The starting design was a 117-residue nanobody set against uS9, a protein of the bacterial small ribosomal subunit. Every pose and binding effect described here comes from structure-based prediction, and none was measured.

Target sequence: MVHSEQFVEGVGRRKSASARVRISPRSQADESVMYVNERELGEYFDSSALQTTAYAPLRVAGSDNVFFVTVQVRGGGTTGHAEAIQLGLARALEAYDSELRRALKDNGYLSRDPRVKERKKPGLRKARKHPEWSKR

Starting nanobody: QVQLQESGGGLVQPGGSLRLSCAASGSISRAIPMGWYRQAPGKQREPVAISWPRFDPQYAEPVKGRFTISRDNAQNKVYLQMNSLKPEDTAVYYCWLRGLLSGEESWGQGTQVTVSS

Modelled complex:
Amino acid sequence: MVHSEQFVEGVGRRKSASARVRISPRSQADESVMYVNERELGEYFDSSALQTTAYAPLRVAGSDNVFFVTVQVRGGGTTGHAEAIQLGLARALEAYDSELRRALKDNGYLSRDPRVKERKKPGLRKARKHPEWSKR
Amino acid sequence: QVQLQESGGGLVQPGGSLRLSCAASGSISRAIPMGWYRQAPGKQREPVAISWPRFDPQYAEPVKGRFTISRDNAQNKVYLQMNSLKPEDTAVYYCWLRGLLSGEESWGQGTQVTVSS
């Protein structure tokens, strides 16, 4: 059918979750951009926040309607799934076009801990006196 | 702000050949999809051939084996070699690309291809 021929793959891991993310050319007939374990992204995650987490690297790369994305994810809980998918998707995009790497890294999508995806230095506009934010 | 300019269209007899060319102005990633769509009178615009730098080219079924897309990344050009042309290939052919960072589609003005005895 439309998406079994060729792909570029990235793998993301978060806690005990592992996501194998594949990107391929999107067909003009495709209505959905992204499937997780054969379910549409919106069906897989009830939370719009988790959907946004999983999808986010496509928005940074400006490729919302260019790629068709399939994910096989296992292990962990749903938050781990979304974060593993985010990392795997970012890695697939970088593998497709290394020029995307800087944008993906600057947004924190290529780090192993996606919670570190804050702005480059969140204290750029505020005085920093508390090292405690480095916990977690 | 990518602009696309097509050339190479014209009138040709059935069985003939034409080579379309499209030049993109501006700076574009070498990884973006580029290609050709066509629109026959009274029909919707449809994809013909799409060059994906990391994937095999995609072709519409009616043109497989007859049309060949190729790409010159150094010059930001894409070409469509059209062989064994049929009257059904008569259409306006549009160069197309889609930016990965912007997500925007860019279209050329179109070049007429007419296949007639």
């Amino acid at each position: 059918m439309v998406h079994s021929e060729q792909f570029v793959e990235g793998v993301g891991r978060r806690k005990s979750a592992s996501a194998r993310v594949r990107i391929s050319p999107r067909s003009q007939a495709d209505e959905s951009v992204m499937y997780v374990n054969e379910r549409e992204l919106g069906e897989y995650f009830d939370s719009s926040a988790l959907q946004t987490t999983a999808y986010a690297p496509l928005r940074v790369a400006g490729s919302d309607n260019v790629f068709f994305v399939t994910v096989q994810v296992r292990g962990g809980g749903t938050t781990g799934h979304a974060e593993a998918i985010q990392l795997g998707l970012a890695r697939a995009l970088e593998a497709y076009d290394s020029e995307l790497r800087r944008a993906l890294k600057d947004n924190g999508y290529l780090s192993r801990d996606p919670r570190v995806k804050e702005r480059k230095k969140p204290g750029l506009r505020k005085a920093r006196k508390h090292p405690e934010w480095s916990k977690r | 702000q990518v602009q696309l300019q097509e050339s190479g269209g014209g009138l040709v007899q059935p069985g003939g050949s034409l080579r379309l060319s499209c030049a993109a102005s501006g700076s574009i990633s070498r990884a973006i999809p580029m290609g050709w769509y066509r629109q026959a009178p009274g029909k919707q615009r449809e994809p013909v051939a799409i060059s994906w730098p990391r994937f095999d080219p995609q072709y519409a079924e009616p043109v497989k084996g007859r049309f060949t897309i190729s790409r010159d990344n150094a010059q930001n050009k894409v070409y469509l070699q059209m062989n064994s042309l049929k009257p059904e290939d008569t259409a306006v052919y549009y160069c197309w690309l889609r930016g990965l960072l912007s997500g925007e589609e860019s279209w050329g003005q179109g070049t007429q291809v007419t296949v007639s005895s």

Residues are numbered sequentially along each chain, without an antibody numbering scheme. The nanobody leaned mostly on its CDR2 loop, where W52 and F55 lay against the target's P25, Y96 and nearby residues, flanked by hydrogen bonds from R54 and D56. In CDR1, A31 made a backbone hydrogen bond to target Y96. From CDR3, R98 and L100 touched target V66, while L101 met the target's own L100.

## Round 1: R54H

Replacing the CDR2 arginine with histidine was predicted to be harmful. R54 had rested against target Y96 and hydrogen-bonded to the backbone of A95 and Y96. With histidine, the model could not place the nanobody confidently. The shorter side chain may have been unable to reach those backbone atoms in this arrangement, and the starting design remained the current lead.

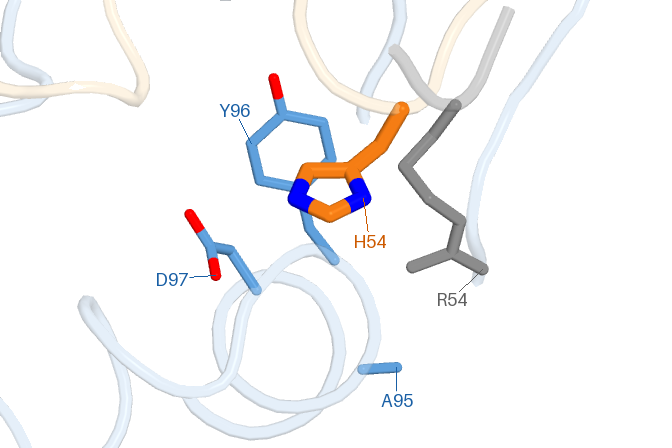
R54H beside target A95, Y96 and D97, with the old side chain in gray, the new one in orange and target residues in blue. Throughout, dashed lines are the polar contacts of just the one model drawn; some don't hold up in repeat predictions, and the text doesn't count them.

## Round 2: F55A

F55A made the nanobody less likely to bind, by the model. This CDR2 phenylalanine had spread across target Q6, F7, V8, S24, P25 and Y96. Alanine's methyl group could cover little of that surface, which probably explains why no dependable pose emerged. F55 stayed.

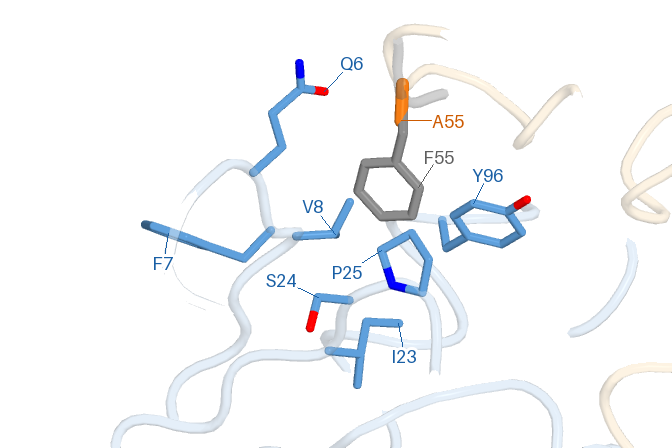
F55A laid onto the earlier design's pose, near target Q6, F7, V8, P25 and Y96.

## Round 3: D56P

One position along, D56P was computed to be unfavorable. The aspartate had hydrogen-bonded to target Q6 through both its backbone and its side chain. Proline has neither a backbone NH nor a polar side chain, and it restricts loop shape. Any of these could account for the variant's uncertain placement, and the mutation was dropped.

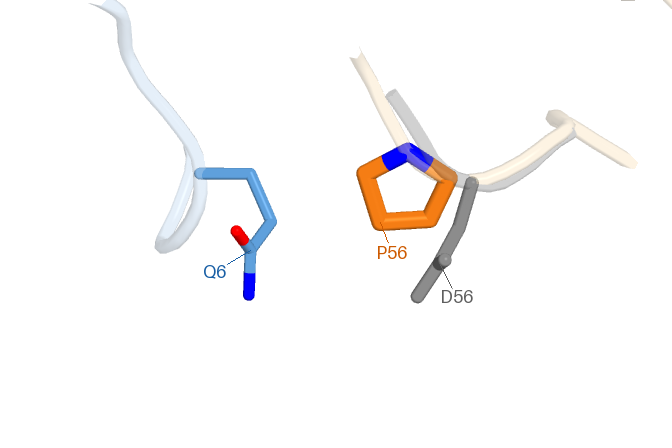
D56P next to target Q6.

## Round 4: P53L

The CDR2 mutation P53L was predicted to be helpful, and it became part of the current lead. Proline had only grazed target Y96, whereas leucine settled against D97. Elsewhere, binder F55 picked up target F67, and binder A31 lost its backbone hydrogen bond to Y96. Leucine's longer reach and freer backbone may have let the loop seat itself better.

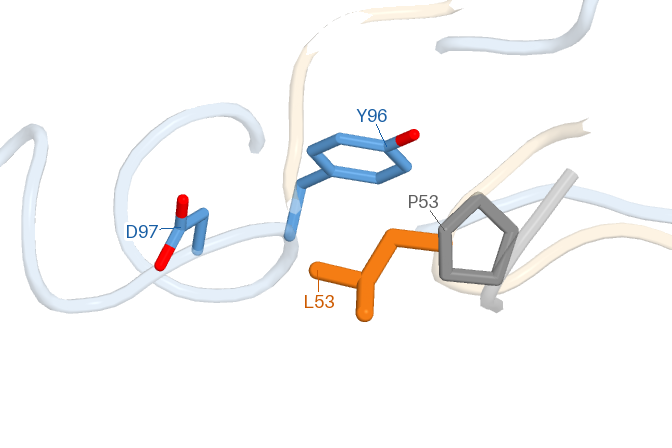
P53L with target Y96 and D97.

## Round 5: L101I

With L101I in CDR3, the design was much less likely to bind, by the model. The leucine had nestled against A61 and L100, both in target helices, and its isomer gave no reliable pose. Isoleucine is similarly hydrophobic but branches closer to the backbone, so shape was the likely problem. Leucine was retained.

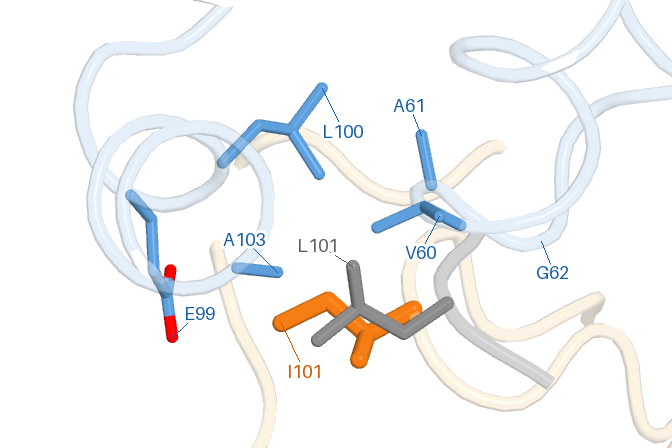
L101I among target V60, A61, L100 and A103.

## Round 6: R54H

Tried on the lead carrying L53, R54H was computed to be favorable and was carried forward. In this background, R54 only leaned on target Y96, without its original hydrogen bonds, and histidine kept that contact.

The pose also shifted. Binder I32 came against Y96, L53 formed a backbone hydrogen bond to it, and R98 bonded to the backbone of target G62, while binder A31 left D97. A plausible reading is that arginine had less to offer once position 53 had changed, and a compact ring allowed a better fit. One neighboring mutation had reversed the verdict of round 1.

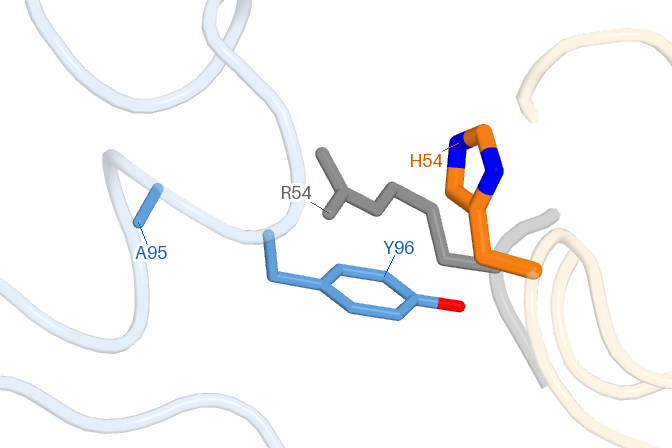
R54H alongside target A95 and Y96.

## Round 7: D56P

On the updated lead, D56P was predicted to be harmful. Aspartate had still touched target Q6 and held it with a backbone hydrogen bond. Proline hardly reached Q6, and binder P33 lost contact with target V66. Both proline results suggest that the backbone link to Q6 mattered, so D56 remained.

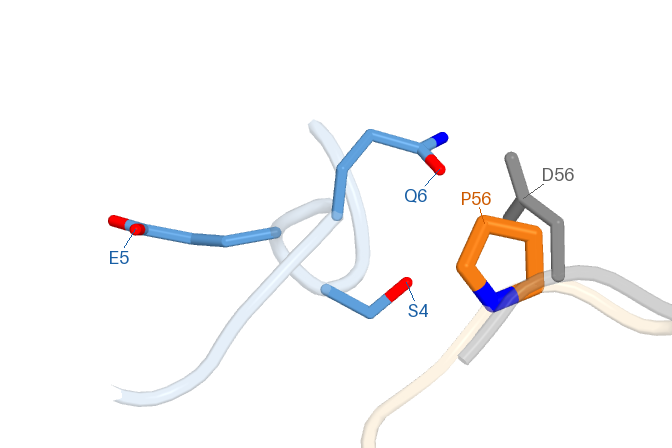
D56P near target S4, E5 and Q6.

## Round 8: F55M

Methionine at position 55 was computed to be strongly unfavorable. The phenylalanine by then covered target F67 as well as its original patch, and the model found no convincing placement without it. Methionine is sizable and nonpolar, but its flexible chain was probably a poor substitute for a flat, rigid ring. The current lead stood.

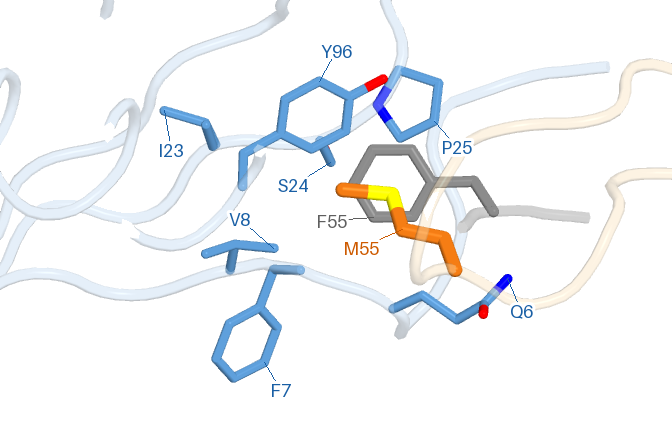
F55M against target Q6, F7, V8, P25 and Y96.

## Round 9: R30A

R30A, in CDR1, left the nanobody far less likely to bind, by the model. The arginine had lain against target E99, and the alanine variant had no trustworthy pose. With D97 also nearby, this part of the target is acidic, so losing a long, positively charged side chain may have cost more than the modest contact implied. R30 was kept.

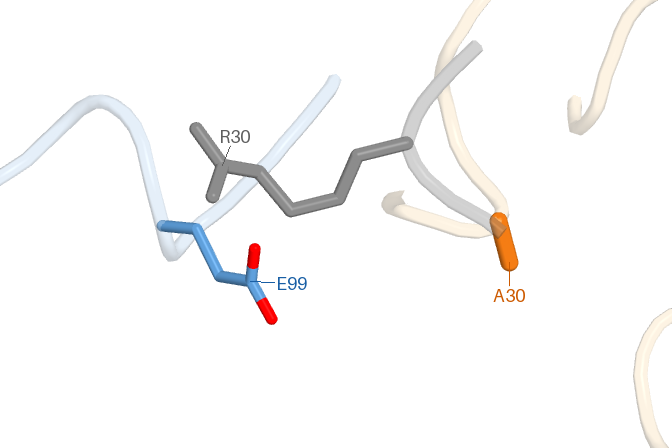
R30A opposite target E99.

## Round 10: F55I

F55I was predicted to be very harmful and was set aside. The broad contact running from target Q6 to Y96 gave way to an unresolved pose. Alanine, methionine and isoleucine had all fallen short here, suggesting that the patch needed the breadth of an aromatic ring as well as a hydrophobic side chain.

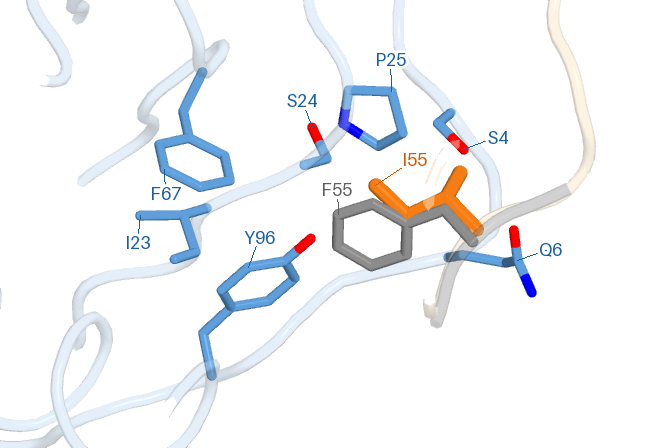
F55I laid onto the earlier design's pose, near target Q6, S24, P25, F67 and Y96.

## Round 11: L53Y

Exchanging the CDR2 leucine for tyrosine, L53Y, was computed to be highly unfavorable. L53 had been contributing a backbone hydrogen bond to target Y96, and the variant could not be positioned with confidence. Tyrosine could in principle make the same bond, so its bulk may have disturbed the loop. Leucine, preferred over both proline and tyrosine, stayed.

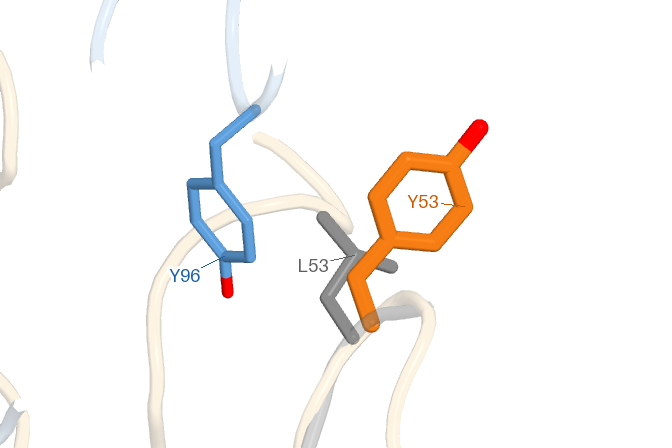
L53Y beside target Y96.

## Round 12: G99W

G99W in CDR3 made the design much more likely to bind, by the model, and produced a new current lead. Yet tryptophan, like glycine before it, only brushed target G62. Binder L100 gained a contact with target S63, and binder F55 lost F67. These small changes do not explain so large a gain, though replacing a flexible glycine may have steadied the loop.

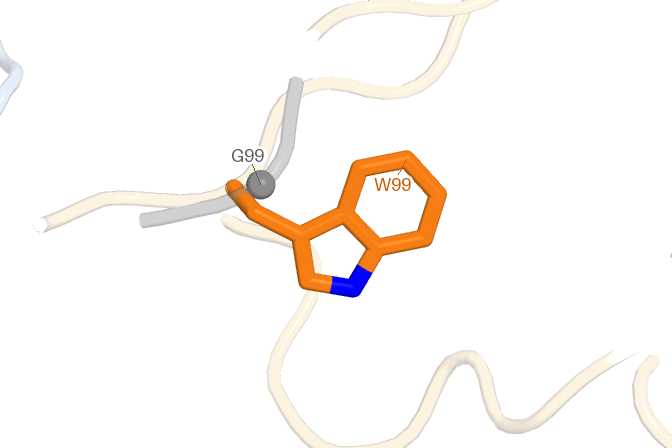
G99W with the old binder laid onto the new pose, and no target residue close enough to be drawn.

## Round 13: W99R

W99R was predicted to be harmless, with no clear benefit either. Arginine skimmed target G62 as tryptophan had, while binder R98 lost its contact with target V66. That such different side chains performed alike fits the idea that the earlier gain came from replacing glycine. The current lead kept W99.

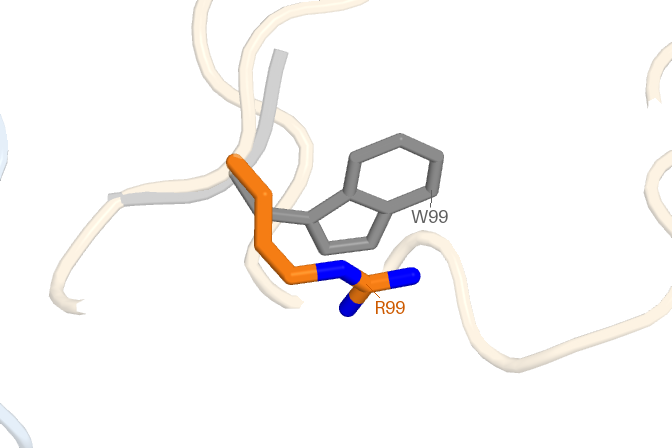
W99R, with no target residue near enough to be drawn.

## Round 14: M34I

The CDR1 mutation M34I was computed to be about neutral. Neither residue made a lasting contact with the target, although neighboring P33 lost touch with target V66. A conservative swap away from the interface apparently mattered little, and M34 stayed.

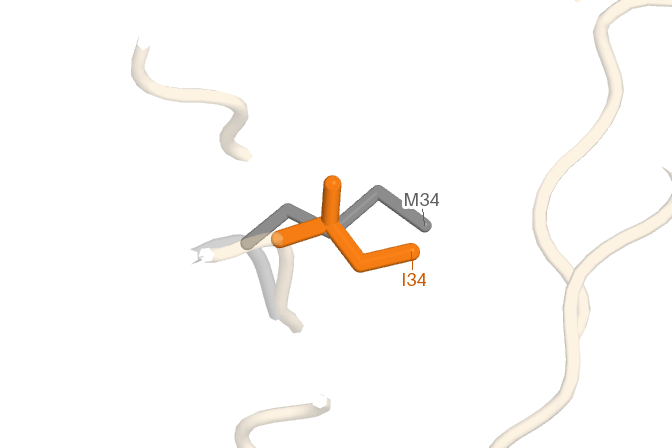
M34I, with no target residue within drawing range.

## Round 15: L101Y

L101Y was predicted to be severely harmful and was not adopted. Leucine had fitted against target A61 and L100, with a backbone-to-backbone hydrogen bond to A61. Tyrosine gave these up and touched target A103 instead, while binder L100 lost target S63. Together with the isoleucine result, this suggests a snug site that suited leucine's particular shape.

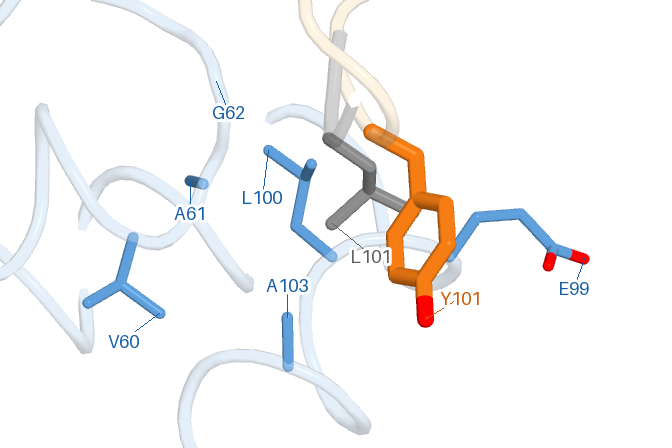
L101Y among target A61, G62, L100 and A103.

## What this target wants

The best design overall was the lead from round 12, carrying P53L, R54H and G99W. Its modelled interface was confident, and it was far more likely to bind than the start, by the model.

Final nanobody: QVQLQESGGGLVQPGGSLRLSCAASGSISRAIPMGWYRQAPGKQREPVAISWLHFDPQYAEPVKGRFTISRDNAQNKVYLQMNSLKPEDTAVYYCWLRWLLSGEESWGQGTQVTVSS

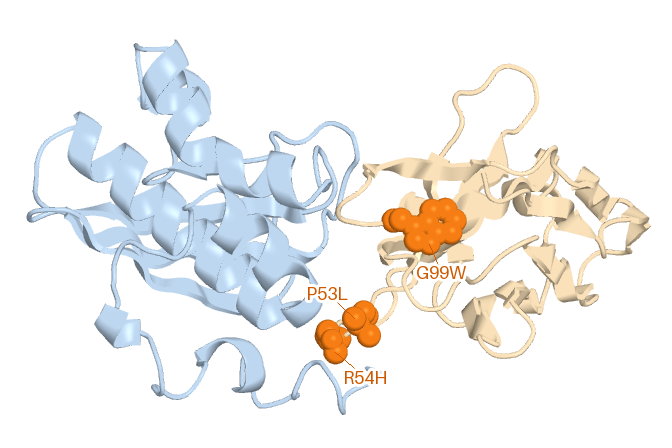
The whole final complex, with the target in pale blue, the binder in pale orange and the side chains that differ from the start as orange spheres.

The predictions favor an aromatic core in CDR2, with F55 spanning the target surface around V8, P25 and Y96. W52, which was never varied, lay beside it on target P25, V66 and F67. Around that core, they favor leucine at 53 for the loop's fit against target Y96, histidine at 54 once that leucine is present, and aspartate at 56 with its backbone bond to target Q6.

In CDR1, they favor a long, positive side chain at 30, where arginine touched target E99 and formed a salt bridge with D97 in the final model. In CDR3, they favor leucine at 101 against target A61 and L100, and tryptophan or arginine over glycine at 99. The untested R98 added hydrogen bonds to the backbone of target G62 and D64.

The changes to avoid, by the model, are nonaromatic replacements for F55, proline at 56, tyrosine at 53, alanine at 30, and isoleucine or tyrosine at 101. Position 54 showed that a rejected mutation can be worth retesting after its neighbor changes.